The target is a Pseudomonadota acyl carrier protein: MSSMEQQVIKMVAEQLSINESRVTPDAAFIEDLGADSLDKVELVMNLEQAFGIKVKDEDGEKVSTIQDVYDLIRSHMPPLAA

The starting binder is an antibody Fv: VH: QVQLVQSGAEVKKPGSSVKVSCKASGGTIRNLLISWVRQAPGQGLEWMGWIDPSDGETNYAQKFQGRVIITADESSNTAYMELNSLKSEDTAVYYCAKLFLRKRSPGRPLIWGLFHIWGQGTMVTVSS VL: DIVLTQTPLSLPVSLGDQASISCRSSQSPVDSDGKPYVHWYLQKPGQSPKLLIYKTSERYSGVPDRFSGSGSGTDFTLKISRVEAEDLGVYFCSQLDPSLILTFGAGTKLELK

Modelled complex:
């Protein structure tokens, strides 16, 4: 598990006040983790700040699972070896 | 889910002060922007101010500047609103609410904010 | 400061009617790139306000699809396609200005004829 994934798990668990063990890649924010639509907006804002990325509102709205978050971050991060 | 639970109703005399508490559960108050909104009987909603408990920053509505003090105590997970020099016009239900705030940034120029989690309200009656 | 003007202040209806509530913003500050959003709340008797619509047109979690919001210019509208008994109460609009001042409309009471 990457350091990015570990950081995301901690951020999600803290924001939703749930155990990190519930934050699995296939977990859906609304259906599985009890988030509402504003929790998703807040999460995307926190991710932008933590990872230095800018996410279009339409892309943030498509996020459904924790795996979607990993994919979103990877698609927006510059390569480290540059 | 965060819940906000407020202290009980109060009856006060003009010229006195009141301090209403707002305890957070299911979350840490340091991570919440806490706002206070009041509603006089039969009247609308009136924003009073908010606090960021992480650094103690406050923003007060002009009408209440100088009379209201909003504080937070991380150790008790509780925010407070103190209103001084009470008048009969201050008779109202006082609500605390979590302020959801989307701040402006280079990629998101529009600021917006709302209240989606509210306390149950505290009736404060000011009578002579 | 923004002033939010709601009309009507009282809206008598029969169950099953369509209802429409207006909120007009006096202005937005010059440093905004877009129009401020309006948010809508319902306050039922003896209860705290509850969020219905945010960002002018987005339904909050759990809000039935008979509620819809829209806006153009400084004019914003909340519509209820078919009023039910649980919809009765007072509706408030709100805005945040860039100076971080929060403003509510005076409210619209939705009540039975």
């Amino acid at each position: 598990m990457s350091s990015m994934e570990q950081q995301v798990i901690k951020m999600v668990a803290e924001q939703l006040s749930i155990n990190e063990s519930r934050v699995t890649p296939d977990a859906a924010f609304i259906e599985d983790l009890g988030a509402d639509s504003l929790d998703k907006v807040e999460l995307v804002m926190n991710l932008e700040q933590a990872f230095g990325i800018k996410v279009k509102d339409e892309d943030g709205e498509k996020v459904s699972t924790i795996q979607d978050v990993y994919d979103l971050i990877r698609s927006h991060m510059p390569p480290l070896a540059a | 889910q965060v819940q906000l639970v407020q202290s009980g109703a109060e009856v006060k005399k003009p010229g006195s002060s009141v301090k209403v508490s707002c305890k957070a559960s299911g979350g840490t108050i340091r991570n919440l922007l806490i706002s206070w909104v009041r509603q006089a009987p039969g009247q609308g909603l009136e924003w009073m101010g908010w606090i960021d408990p992480s650094d103690g920053e406050t923003n007060y509505a002009q009408k209440f500047q100088g009379r209201v003090i909003i504080t937070a105590d991380e150790s008790s997970n509780t925010a407070y609103m103190e209103l001084n020099s009470l008048k009969s016009e201050d008779t109202a239900v006082y609500y605390c609410a979590k302020l959801f705030l989307r701040k402006r940034s280079p990629g998101r120029p529009l600021i917006w904010g709302l209240f989606h989690i509210w306390g149950q309200g505290t009736m404060v009656t000011v009578s002579s | 400061d923004i002033v939010l003007t709601q009309t009507p202040l009282s809206l008598p209806v029969s169950l099953g009617d369509q209802a429409s509530i207006s909120c007009r913003s006096s202005q937005s500050p010059v440093d905004s790139d877009g129009k401020p959003y309006v948010h809508w709340y319902l306050q039922k008797p003896g209860q705290s306000p509850k969020l219905l619509i945010y960002k002018t047109s987005e339904r909050y979690s759990g809000v039935p699809d008979r509620f819809s919001g829209s806006g153009s210019g400084t004019d914003f509208t909340l519509k209820i396609s078919r009023v039910e008994a649980e919809d009765l109460g007072v509706y408030f609009c709100s805005q945040l200005d860039p100076s971080l001042i929060l403003t509510f409309g005076a409210g619209t009471k939705l009540e039975l004829k």

Heavy and light chain residues carry the prefixes H: and L: and are numbered sequentially along each chain; target residues have no prefix. All structures and binding effects here are computed, not measured.

The site combines a hydrophobic helical patch (L38, V41, M45) with acidic residues (D36, E42, E48, D57, E61). From CDR-H3, H:F100, H:W112, H:H116 and H:R102 pack on the patch, while H:K98 pairs with E42 and H:R108 with E48 and D57. L:Y54, L:Y60 and L:S61 cover D36 to L38, and CDR-H1 reaches S17.

## Mutant 1: H:W112I

As far as binding goes, H:W112I is predicted to be detrimental. The tryptophan lies across L38 and V41, and with isoleucine the model finds no convincing pose. The smaller side chain probably cannot replace the broad indole surface.

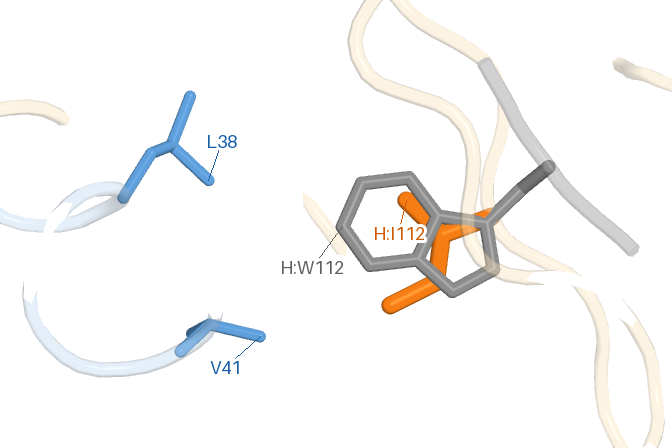
H:W112I beside L38 and V41, with the old side chain gray, the new one orange and target residues blue. The close-ups each come from a single predicted structure, whose polar contacts are dashed; the text follows the consensus of the predictions, so the two can differ.

## Mutant 2: H:G27F and H:R108Y

Between the baseline and the H:G27F, H:R108Y mutant, the prediction favors neither. In CDR-H1, glycine grazes S17 and phenylalanine finds no lasting partner. The tyrosine trades arginine's salt bridges and its hydrogen bond to the V55 backbone for packing along K54 to K56, which may roughly compensate.

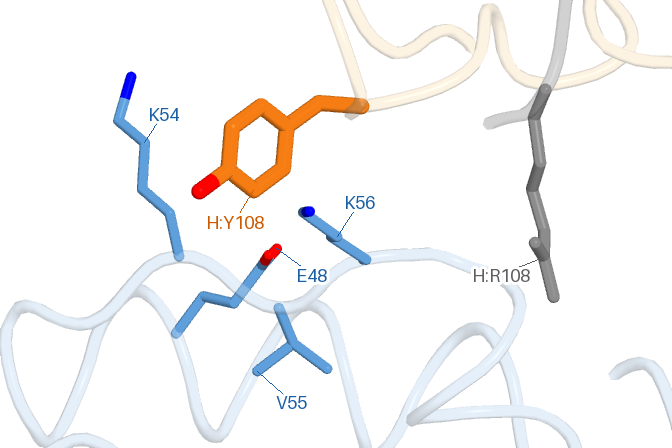
H:R108Y with E48, K54, V55 and K56, the old binder superposed on the new pose.

## Mutant 3: H:R108N and L:Y54W

Substituting H:R108N and L:Y54W gives a predicted improvement. Asparagine gives up the salt bridges but hydrogen-bonds to the backbone of both V55 and D57, and H:R102 picks up a salt bridge to D57. The larger ring at framework position L:54 keeps S37 and L38 and reaches V41 too. Either substitution could be responsible, and both enter the baseline.

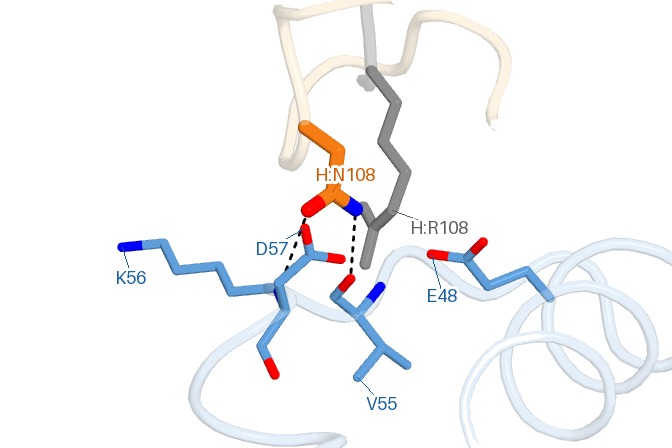
H:R108N with E48, V55, K56 and D57.

## Mutant 4: H:L101Y and H:N108M

Together, H:L101Y and H:N108M seem to hurt predicted binding. Position H:101 only brushes M45 with either residue. Methionine lacks asparagine's amide and makes no stable contact, while L:W54 loses S37. The missing hydrogen bonds are the likelier cause.

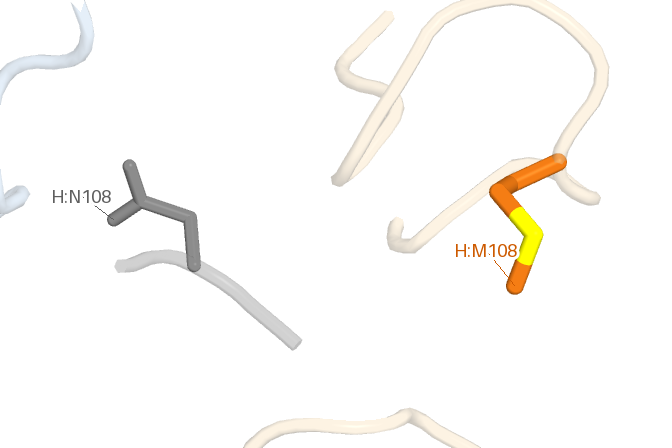
H:N108M, with the old binder superposed on the new pose and no target residue near enough to draw.

## Mutant 5: H:R102P and H:N108Y

The combination of H:R102P and H:N108Y is computed to be detrimental. Proline still touches M45 but cannot keep arginine's salt bridges to E48 and D57, and the tyrosine has no consistent partner. The pose moves, separating H:F100 from M45, L:W54 from S37 and L:K55 from E61.

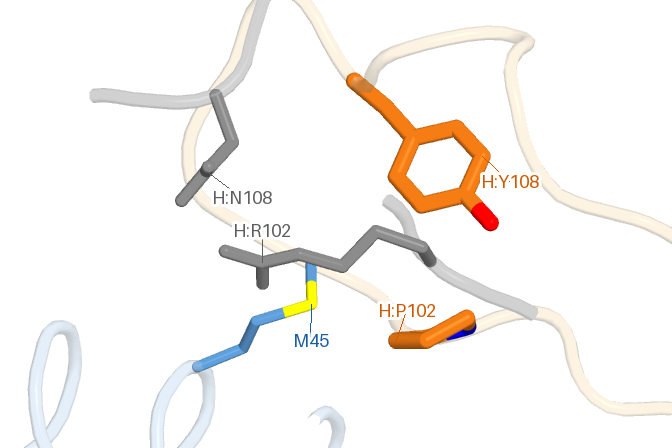
H:R102P and H:N108Y with M45, the old binder superposed on the new pose.

## Mutant 6: H:G107A and H:N108K

Of the baseline and the H:G107A, H:N108K mutant, the better predicted binder is the baseline. Position H:107 merely skims the K54 to K56 loop either way. Lysine keeps the V55 hydrogen bond and pairs with E48, but abandons D57. That may be a poor exchange, although the alanine could also constrain CDR-H3.

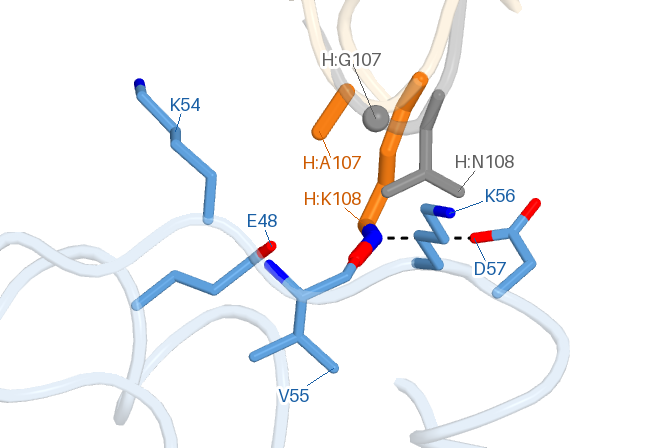
H:N108K and H:G107A with E48 and K54 through D57.

## Mutant 7: H:F100Y and H:L114Y

Introducing H:F100Y and H:L114Y brings a steep decline in predicted binding. In the baseline, H:F100 spans L38, V41, E42 and M45, and H:L114 rests on L38. The mutant has no reliable pose to inspect, but two tyrosines may crowd this largely nonpolar surface.

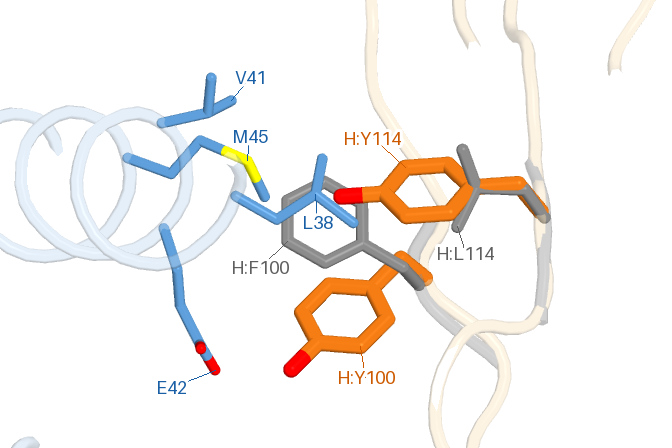
H:F100Y and H:L114Y with L38, V41, E42 and M45, the mutant superposed on the earlier pose.

## Mutant 8: H:F100Y and H:N108I

Pairing H:F100Y with H:N108I appears to hurt binding in the model. Tyrosine retains L38 and E42 but loses V41 and M45. Isoleucine only grazes E48 and V55, without asparagine's hydrogen bonds, and L:W54 slips off S37. Either substitution could account for the loss.

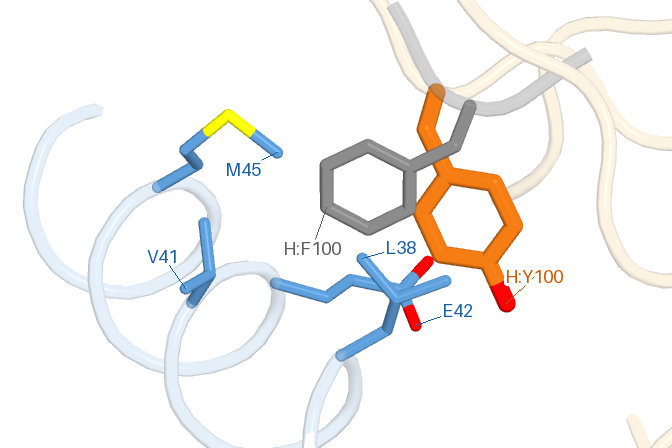
H:F100Y with L38, V41, E42 and M45.

## Mutant 9: H:G26P

For predicted binding, H:G26P is neutral. Glycine's backbone hydrogen bond to S17 gives way to a glancing contact from proline, which has no amide hydrogen to donate. That peripheral bond apparently contributes little.

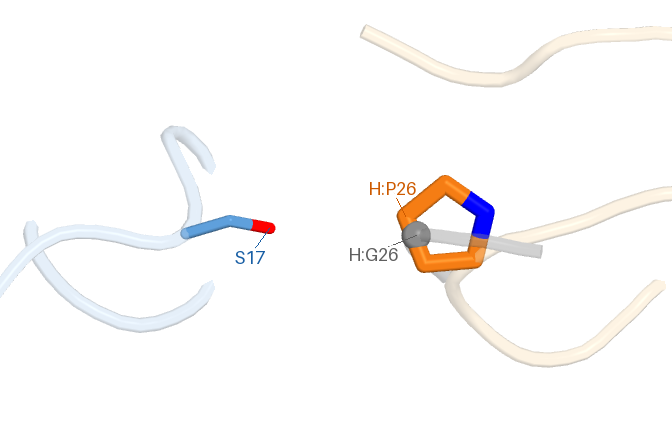
H:G26P beside S17.

## Mutant 10: L:S61Q

Neither the baseline nor L:S61Q is expected to bind better. At this CDR-L2 position, glutamine packs on D36 as serine does, but loses the hydrogen bond to the S37 backbone, seemingly at little cost.

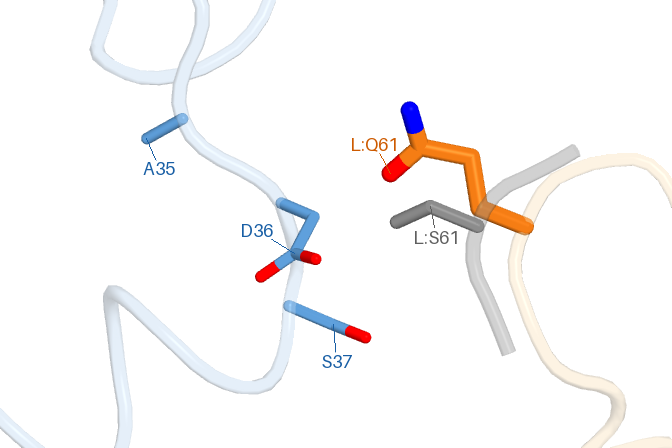
L:S61Q with A35, D36 and S37.

## Mutant 11: H:L114Y

With H:L114Y alone, the computed outcome is a decline. Tyrosine stays on L38 and adds a hydrogen bond to E42, and L:L51 now touches L38. However, H:F100 loses L38 and H:R102 loses M45, suggesting that the ring displaces its neighbors. The drop is smaller than in mutant 7, so H:F100Y probably contributed there.

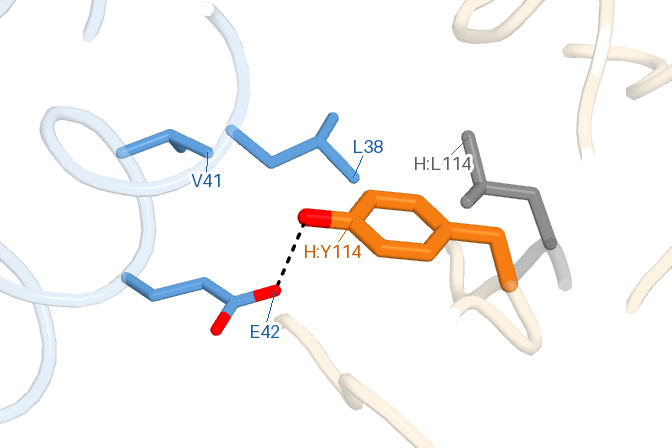
H:L114Y with L38, V41 and E42.

## Mutant 12: L:S61E

The L:S61E substitution seems to help predicted binding. Glutamate keeps the D36 packing and the S37 backbone hydrogen bond, and adds packing and another hydrogen bond with S37. These gains presumably outweigh repulsion from nearby D36; glutamine, similar in size, makes neither bond. L:E61 joins the baseline.

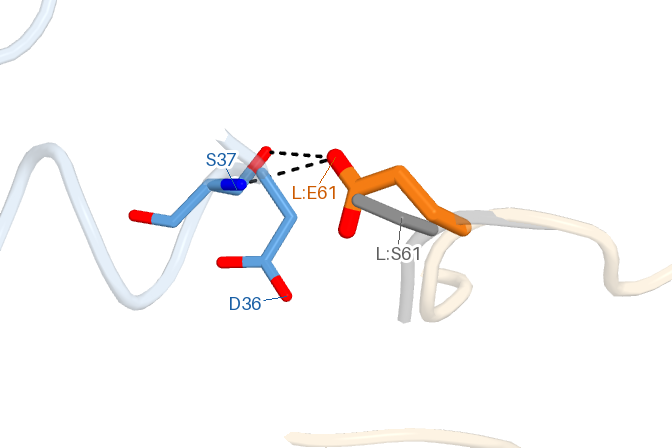
L:S61E with D36 and S37.

## Mutant 13: H:N108L

In binding terms, H:N108L is predicted to be detrimental. Asparagine now hydrogen-bonds to the D57 side chain as well as the V55 and D57 backbone, whereas leucine holds no stable contact. Since the two are close in size, this single substitution points to the polar amide as what matters.

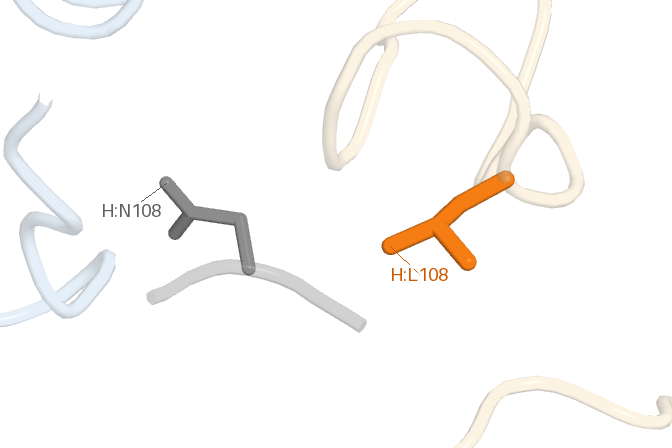
H:N108L, with the old binder superposed on the new pose and no target residue within drawing range.

## Mutant 14: H:R102P

Against H:R102P, the baseline is by far the better predicted binder. Proline loses M45 and both salt bridges, packing on E42 instead as the pose shifts. H:F100 leaves M45, H:P106 leaves K54 and H:N108 loses its V55 bond. New contacts, from H:Q1 and H:H116 to D36 and from H:W112 to M45, do not compensate. Both the lost charge and proline's rigid backbone may be to blame.

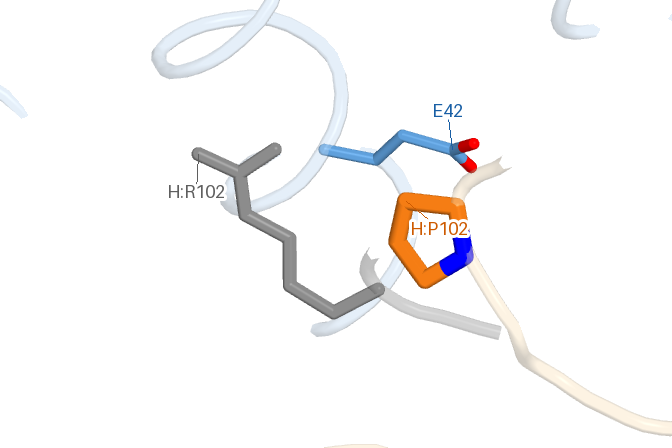
H:R102P with E42, the old binder superposed on the new pose.

## Mutant 15: H:G26R and H:F100I

Substituting H:G26R and H:F100I yields a computed improvement. Glycine by now has no persistent contact, and arginine only brushes S17. Isoleucine keeps just L38 of phenylalanine's partners, but H:Q1 and H:H116 gain hydrogen bonds to D36, and H:R102 gains one to the V55 backbone. The smaller residue may let the binder settle closer, or the added charge may suit the acidic target; the two cannot be separated. Both are carried forward.

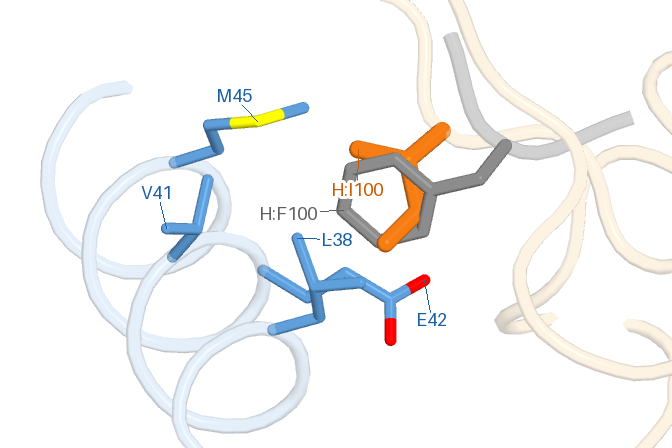
H:F100I with L38, V41, E42 and M45.

## Mutant 16: H:L101W and L:Y60F

Together, H:L101W and L:Y60F seem to do nothing to predicted binding. Tryptophan, like leucine, hardly reaches M45. Phenylalanine loses tyrosine's hydrogen bond to D36 but still packs on D36 and L38, so the hydroxyl looks dispensable.

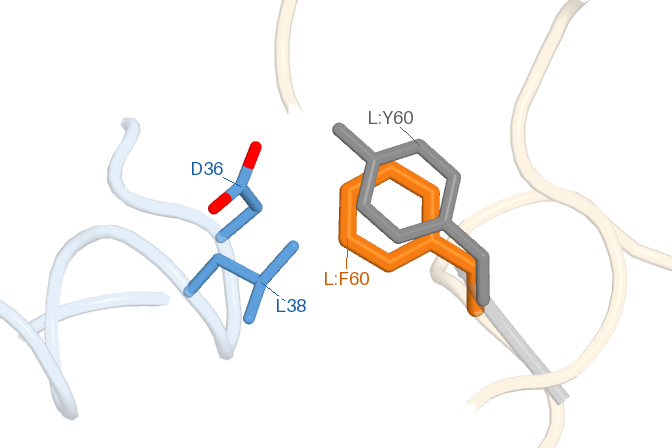
L:Y60F with D36 and L38.

## Mutant 17: H:G27W and H:L101W

For binding, H:G27W with H:L101W is modelled as detrimental. Where glycine grazes S17, H:W27 packs on Q15 and hydrogen-bonds to its backbone, and H:R26 now packs on S17. H:W101 remains marginal at M45. These added contacts do not explain the decline.

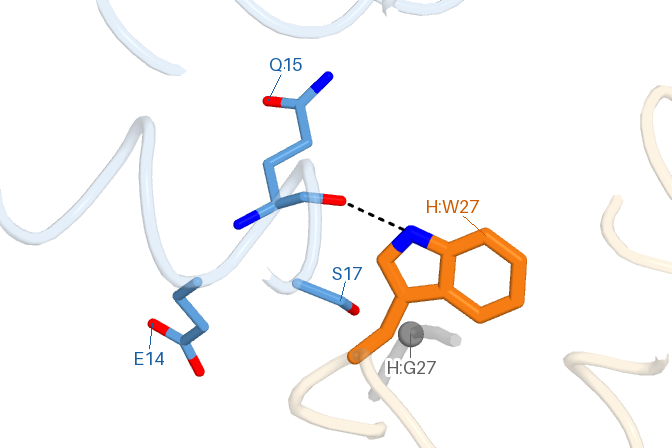
H:G27W with E14, Q15 and S17.

## The best design

The best design is mutant 15, carrying H:G26R, H:F100I, H:R108N, L:Y54W and L:S61E. It has a confidently modelled interface and is predicted to bind far better than the starting Fv.

Its sequence is: VH: QVQLVQSGAEVKKPGSSVKVSCKASRGTIRNLLISWVRQAPGQGLEWMGWIDPSDGETNYAQKFQGRVIITADESSNTAYMELNSLKSEDTAVYYCAKLILRKRSPGNPLIWGLFHIWGQGTMVTVSS VL: DIVLTQTPLSLPVSLGDQASISCRSSQSPVDSDGKPYVHWYLQKPGQSPKLLIWKTSERYEGVPDRFSGSGSGTDFTLKISRVEAEDLGVYFCSQLDPSLILTFGAGTKLELK

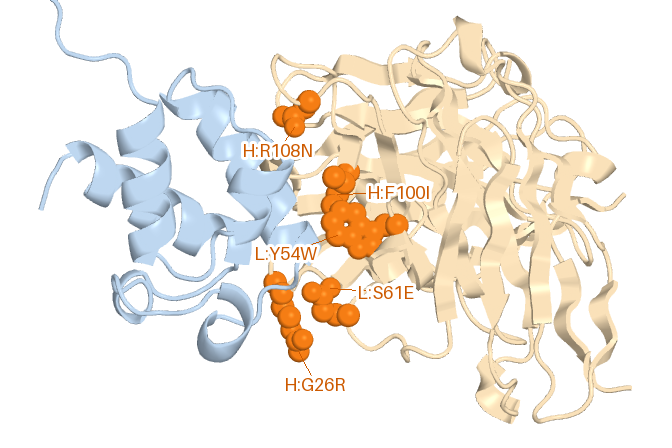
The whole final complex, with the target pale blue, the binder pale orange and side chains that differ from the start as orange spheres.

## What this target wants

The predictions favor nonpolar cover for L38 and V41: tryptophan at H:112, aliphatic residues at H:100 and H:114, and aromatic rings at L:54 and L:60. The support for H:I100 and L:W54 comes only from paired substitutions.

Around that core, they favor polar partners. H:R102 lies over M45 and pairs with E48 and D57, H:K98 meets E42, and L:K55 meets D57 and E61, though neither lysine is tested by substitution. Asparagine at H:108 suits the V55 to D57 backbone, and glutamate at L:61 suits S37 despite the neighboring D36.

They disfavor isoleucine at H:112, proline at H:102, tyrosine at H:114 and probably H:100, and hydrophobic replacements for H:N108. Large aromatics at H:27 and H:101, on the fringe of the site, bring no predicted gain in any combination tried.